# Antibody variants against the Yersinia ruckeri alkaline proteinase inhibitor

An arginine stands out in this site on the alkaline proteinase inhibitor from Yersinia ruckeri. It sits on a strand and offers both hydrogen bond donors and a long side chain to pack against.

Target sequence: SSLVLPKVGDLSGQWQLQLNVSGAKICDIELKNTPITPDLIWHASGDTDCLSQLLGSAPQGWRPTPDGIMLTDETGSAVAFFERAQNGYENTLPDDAGVIVLRRVQE

Starting antibody Fv: VH: QVQLVQSGAEVKKPGASVKVSCKAFGYTFTKYNIHWVRQAPGQGLEWVGWINPNNGHTNYAQKFQGRVTMTRDTSISTAYMELSRLRSDDTAVYYCARNRGYFDAPGIWGQGTMVTVSS VL: DIQMTQSPSSVSASVGDRVTIACRASESIYKFLNWYQQRPGKAPQLLIYAASTLQSGVPSRFSGSGSGTDFTLTINSLQPEDFATYYCQQGFSSSYTFGGGTKLEIK

Computed backbone of the complex, before any changes:
Amino acid sequence: SSLVLPKVGDLSGQWQLQLNVSGAKICDIELKNTPITPDLIWHASGDTDCLSQLLGSAPQGWRPTPDGIMLTDETGSAVAFFERAQNGYENTLPDDAGVIVLRRVQE
Amino acid sequence: QVQLVQSGAEVKKPGASVKVSCKAFGYTFTKYNIHWVRQAPGQGLEWVGWINPNNGHTNYAQKFQGRVTMTRDTSISTAYMELSRLRSDDTAVYYCARNRGYFDAPGIWGQGTMVTVSS
Amino acid sequence: DIQMTQSPSSVSASVGDRVTIACRASESIYKFLNWYQQRPGKAPQLLIYAASTLQSGVPSRFSGSGSGTDFTLTINSLQPEDFATYYCQQGFSSSYTFGGGTKLEIK
């Protein structure tokens, strides 16, 4: 397409989600470079039960933003937004309920 | 028949809070995000934030962080926006809008709720 | 935040004219650009999403083009009901922003 989104290639791969508290479960998620909707939403998949428990629903898509990573459902509706931070991407839960961290898995 | 119906006009004093409701009809409430957008008299549109009604996650414009709270009650298909520590420049029409689906754009709009903040 | 600049701020035109409205983003938003129409006293209505895709029910005299930073809305064969204010809006970043609006007056 005429639209170039180099961050899709840069951000695709294997990632993990974890609430930033001691002993929290780690959820695997893959951010794929295959589109659900061309140039708009890309496929995401992973441990559905873990992701649903952590996020309230399991994401099926994703897209980059200039300031982070948006996890979405299959229609592009945002499930959760992860803002760029020093050591990965973070979703700060309301009412001081914690921070969910999205980090890349090495190789 | 997809429709969003908002609560009625509010008059508030500076320092108070306001909570606007947005009831959804004609679709599965939890499937689509709700955006809130405001418009001061004679001014343009200003995005306030969104809520995912399925999981309760939110994202707010930086300007409103710390003063706005978006919630929902899935049992009555209703989204809420509460704005605290009101000041006169919060006077505006507040709209809720459902995203259109396959692309996250505010596509189906409520009728708007006028909030007037005056001493 | 990504700034959205619309021009002109207002325009007067006659029924049957072709009108173009410009929208420029402060950084690339790829095709994540939407157009809205707002008639006086009414809620905004989505006209075009993803830069060039017409929303269902929108007359074919409306069209959108552009990608990256420069976008246009075109109304072919202007009708009396097109008297309204038009807004562009970027949906690329996590924090949406609208342009300042273009008021279209029918001569």

All structures and binding outcomes here come from computation, not measurement. Numbering is sequential along each chain. Binder residues are marked heavy or light, and unmarked residues, such as that arginine, R63, belong to the target. Each trial modifies the parent, the best design so far.

## Trial 1: heavy K31G + heavy Y102V

With heavy K31G + heavy Y102V, predicted binding worsens sharply. In the parent, heavy K31 forms a salt bridge with E74, and heavy Y102 shares a backbone hydrogen bond with T75. Glycine cannot keep the bridge, but the variant's pose is too uncertain to assign blame.

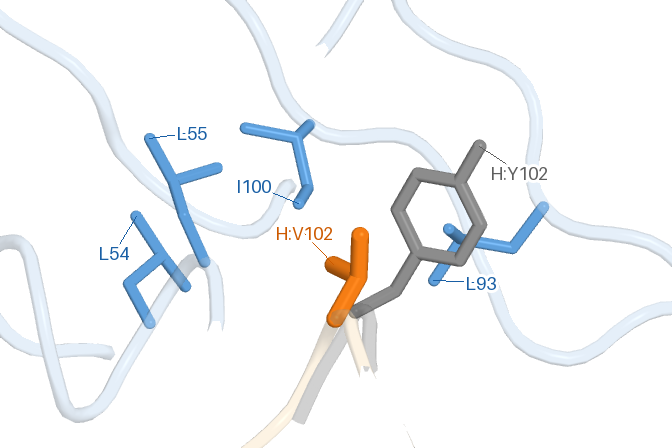
Heavy Y102V near L54, L55, L93 and I100, with the parent overlaid on the new pose (old side chain gray, new orange, target residues blue). Only one of the repeated predictions is pictured each time, with dashes for its possible hydrogen bonds; the text goes by what most predictions agree on, which may be fewer bonds.

## Trial 2: heavy N55E + heavy Y102F + light Y30I

For heavy N55E + heavy Y102F + light Y30I, the computed verdict is an impaired binder. Heavy N55 normally hydrogen bonds to S57 and the backbones of L55 and V79, while light Y30 lies along L3 to P6. No reliable pose emerges, though glutamate's lack of an amide donor may contribute.

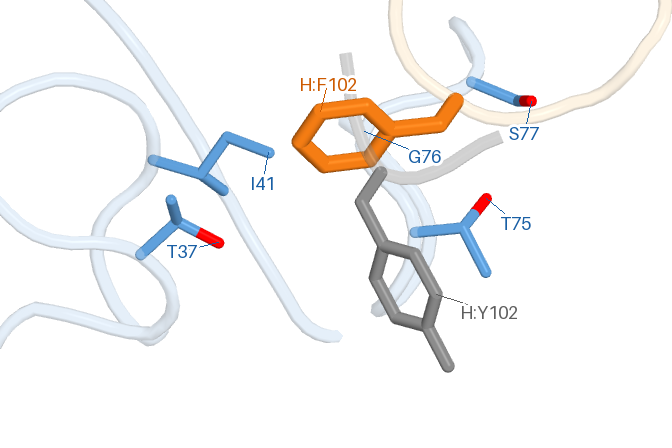
Heavy Y102F with T37, I41, T75, G76 and S77.

## Trial 3: heavy N33H

Given heavy N33H, the binder will likely bind far worse. This CDR-H1 asparagine hydrogen bonds to the A78 backbone. The variant cannot be placed with confidence, but a bulkier ring plausibly fails to reproduce that short link.

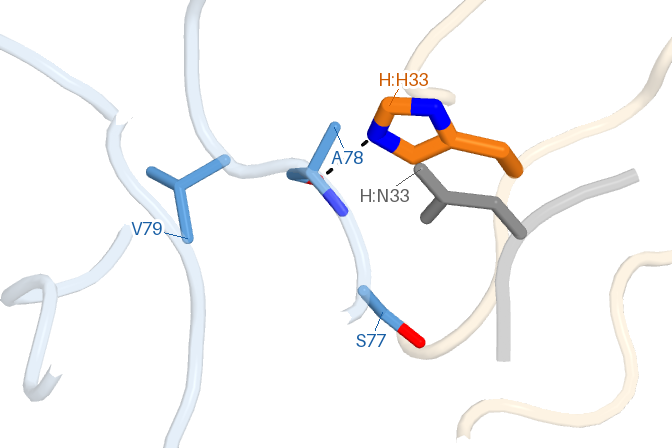
Heavy N33H with S77, A78 and V79.

## Trial 4: heavy F103E + light K31Y + light F92L

If the binder takes on heavy F103E + light K31Y + light F92L, engagement will likely be severely impaired. In the parent, heavy F103 rests on L40, light F92 covers L5, T65 and P66, and light K31 grazes S2. Removing two rings from largely nonpolar patches may be the cost, although the new pose is unresolved.

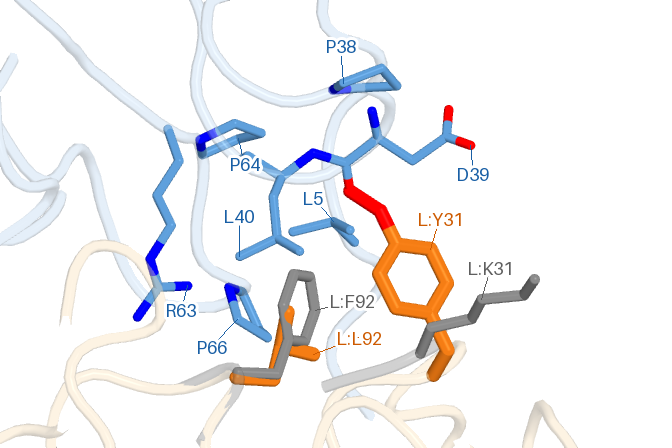
Light F92L + light K31Y with L5, D39, L40, R63 and P66.

## Trial 5: heavy W50Y + heavy N54H + light K31W

The predicted consequence of heavy W50Y + heavy N54H + light K31W is much weaker binding. Heavy W50 sits against A78 in the parent, whereas heavy N54 and light K31 only brush the target. Shrinking the tryptophan is one possible cause, but no dependable pose confirms it.

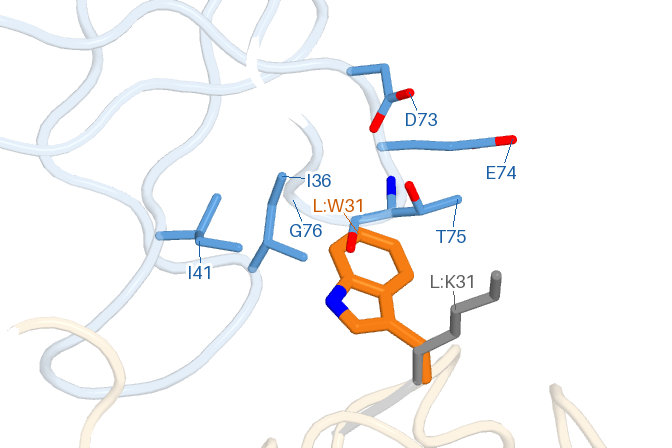
Light K31W near I36, I41, E74 and T75, with the parent overlaid on the new pose.

## Trial 6: heavy K31T + light K31T

The modelled verdict on heavy K31T + light K31T is a greatly impaired binder. Threonine cannot replace heavy K31's salt bridge to E74, and the pose becomes uncertain. Trial 1 also removes this lysine, which hints that its charge matters, though neither trial isolates it.

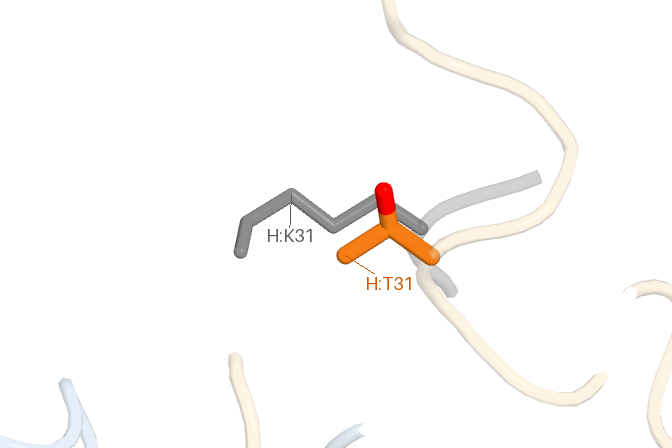
Heavy K31T, with the parent overlaid on the new pose and no target residue close enough to draw.

## Trial 7: heavy N55E + heavy H57V + light Y96W

Given heavy N55E + heavy H57V + light Y96W, the binder will likely bind much less well. Heavy N55 and heavy H57 both hydrogen bond to the L55 backbone in the parent, and light Y96 skims R63. Losing both CDR-H2 donors may matter, but the new contacts cannot be trusted. The starting design remains the parent.

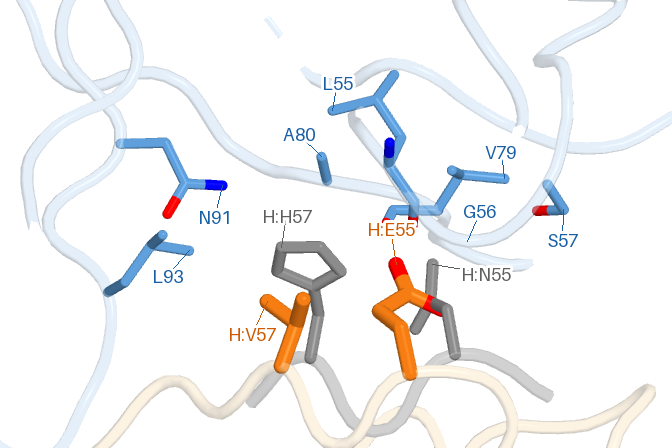
Heavy N55E + heavy H57V with L55, G56, S57, V79 and A80.

## Trial 8: heavy R100G + light F32Y

If the binder takes on heavy R100G + light F32Y, engagement will likely be greatly enhanced. Light Y32 keeps the ring contacts with L40 and R63, reaches L5, and hydrogen bonds to the L40 backbone, presumably through its new hydroxyl.

Heavy position 100 makes no lasting contact before or after, but glycine may let CDR-H3 settle, since heavy D104 gains a bond to the A78 backbone. Credit cannot be divided, and both mutations enter the new parent.

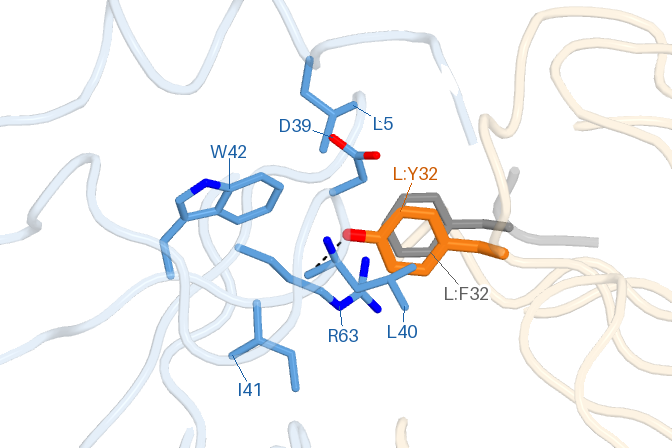
Light F32Y with L5, L40, W42 and R63.

## Trial 9: light Y30W

With light Y30W, predicted binding worsens. Tyrosine lies along L3 to P6, whereas tryptophan keeps only L5 of these and turns to W42 and P64. Light Y32 also loses L5, so the larger ring may disturb its neighbour.

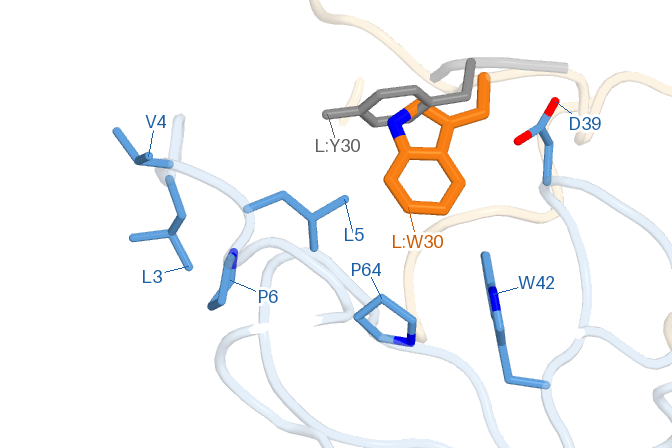
Light Y30W with L3 to P6, W42 and P64.

## Trial 10: heavy Y102P + light G91S

For heavy Y102P + light G91S, the computed verdict is a roughly equivalent binder. Proline trades packing against T75 for backbone hydrogen bonds to T75 and S77, and light S91 keeps the backbone bond to R63. Light Y30 and light Y32 lose L5, so gains and losses may cancel. The parent stays.

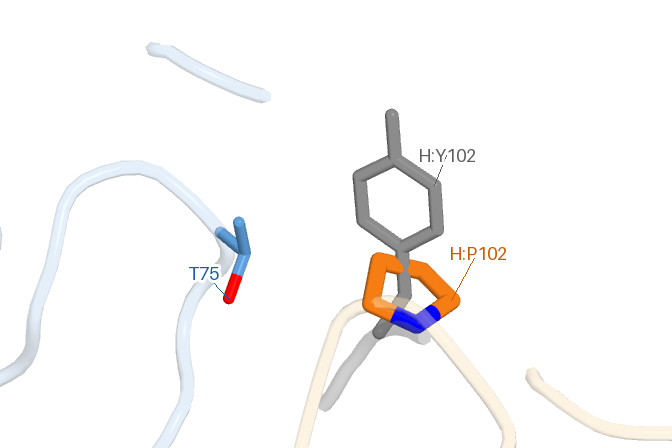
Heavy Y102P with T75.

## Trial 11: light F92I

Given light F92I, the binder will likely bind far worse. Isoleucine retains L5, P66 and the backbone bond to R63 but loses T65, while heavy D104 lets go of S77 and A78. A flat ring seems to suit this surface better than a branched chain, consistent with the leucine in trial 4.

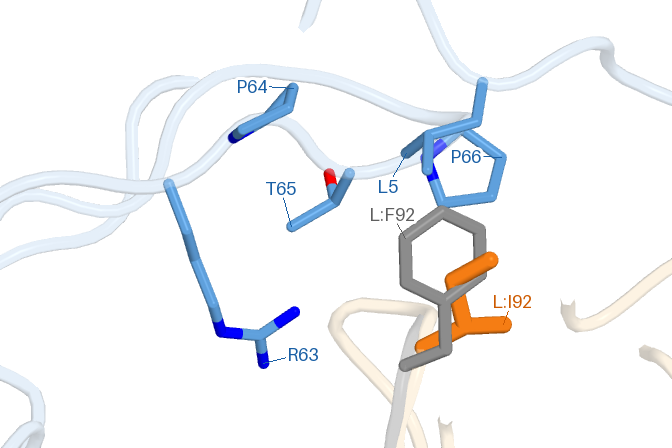
Light F92I with L5 and R63 to P66.

## Trial 12: heavy N55W

If the binder takes on heavy N55W, engagement will likely be impaired. Tryptophan leans on L55 and G56 but gives up asparagine's hydrogen bonds to the L55 and V79 backbones. Bulk appears a poor substitute for a small amide here.

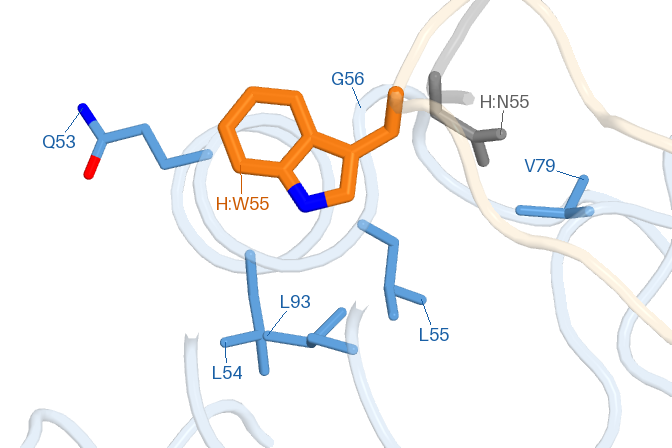
Heavy N55W with L55, G56, V79 and L93.

## Trial 13: heavy G101Y + heavy Y102T + light K31Q

With heavy G101Y + heavy Y102T + light K31Q, predicted binding holds about level. Light Q31 gains contact with S2 and a bond to the S1 backbone, while both new heavy residues only graze the target. Heavy F103 and heavy D104 lose hydrogen bonds, perhaps offsetting the gains. The parent is unchanged.

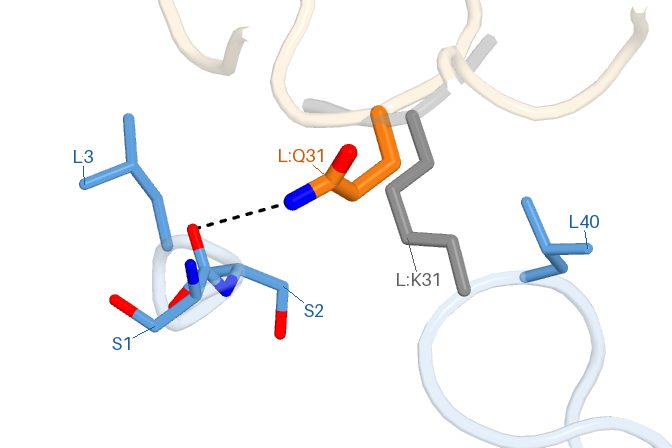
Light K31Q with S1, S2, L3 and L40.

## Trial 14: heavy Y102P

The modelled verdict on heavy Y102P alone is an improved binder, and it becomes the parent. Tyrosine rests against T75, while proline merely brushes T37, L40 and T75, so direct contact does not explain the gain. Proline may instead stiffen CDR-H3. Elsewhere, light K31 gains a salt bridge to D39. Comparison with trial 10 suggests that light G91S cancels the benefit there.

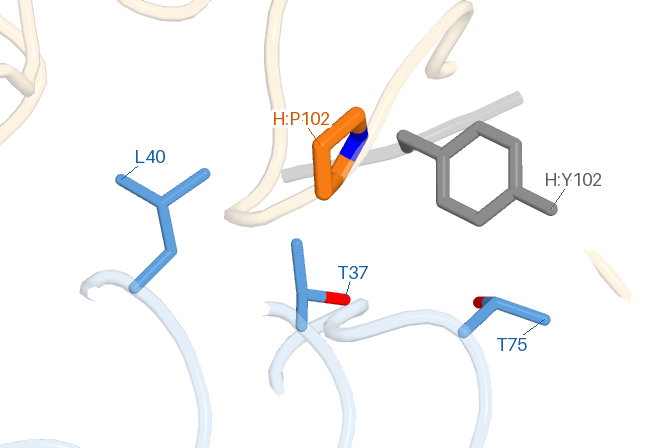
Heavy Y102P with T37, L40 and T75.

## Trial 15: heavy H57F + heavy G101E + light G91L

Given heavy H57F + heavy G101E + light G91L, the binder will likely bind slightly better. Heavy F57 gives up histidine's bond to the L55 backbone but extends from A80 onto L55, L93 and I100, a nonpolar patch that plausibly suits it. Heavy E101 has no stable contact, and light L91 keeps the backbone bond to R63. None is tested alone, and all three are carried forward.

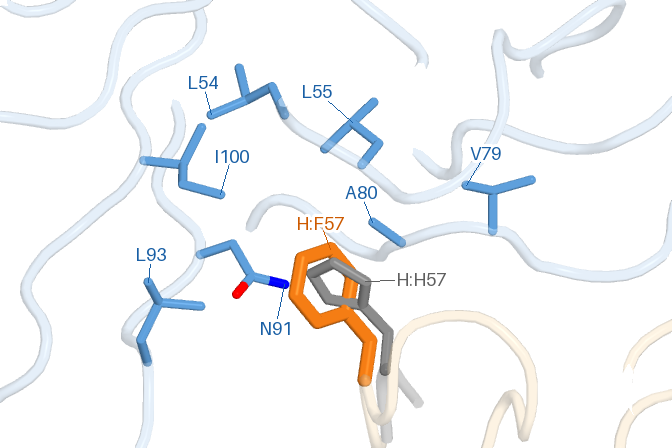
Heavy H57F with L55, A80, L93 and I100.

## Trial 16: light T53N

If the binder takes on light T53N, engagement will likely be preserved. Neither side chain at this CDR-L2 position touches the target consistently, which probably explains the neutral result. The mutation is not kept.

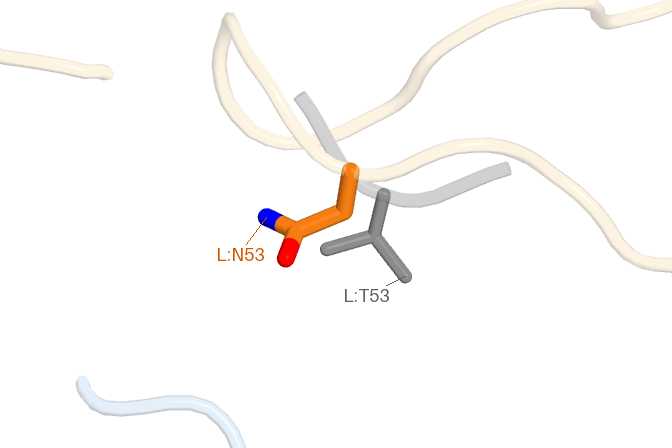
Light T53N, with no target residue close enough to draw.

## Heavy H57F + R100G + G101E + Y102P with light F32Y + G91L

The trial 15 design is the best overall. It is predicted to bind far better than the start, with a confidently modelled interface.

Final sequence: VH: QVQLVQSGAEVKKPGASVKVSCKAFGYTFTKYNIHWVRQAPGQGLEWVGWINPNNGFTNYAQKFQGRVTMTRDTSISTAYMELSRLRSDDTAVYYCARNGEPFDAPGIWGQGTMVTVSS VL: DIQMTQSPSSVSASVGDRVTIACRASESIYKYLNWYQQRPGKAPQLLIYAASTLQSGVPSRFSGSGSGTDFTLTINSLQPEDFATYYCQQLFSSSYTFGGGTKLEIK

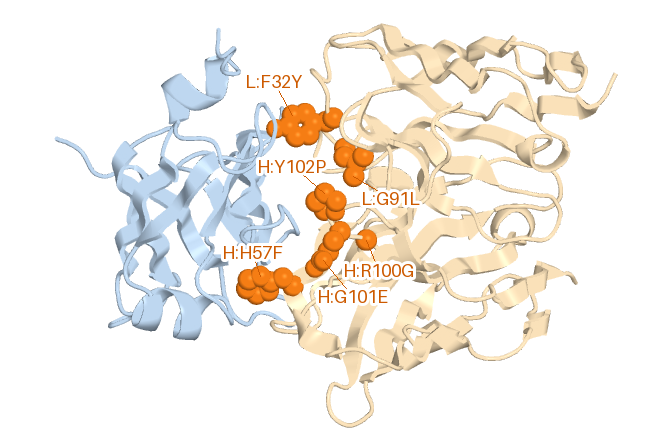
The whole final complex, with the target pale blue, the binder pale orange and side chains that differ from the start as orange spheres.

## What the target wants from a binder

Around L5, L40, R63 and P66, the predictions favor aromatic rings: phenylalanine at light 92, tyrosine over tryptophan at light 30, and tyrosine at light 32, tested only alongside glycine at heavy 100. Along the backbone of L55, A78 and V79, they favor small amides, especially asparagine at heavy 33 and 55. Proline is preferred at heavy 102 and, more tentatively, phenylalanine at heavy 57. Heavy W50 and heavy F103 supply further packing in the final model.

The predictions argue against enlarging those asparagines or replacing the light 92 ring with a branched chain. On the weaker evidence of combined mutations, they also disfavor removing the charge of heavy K31 or placing glutamate at heavy 55 or 103.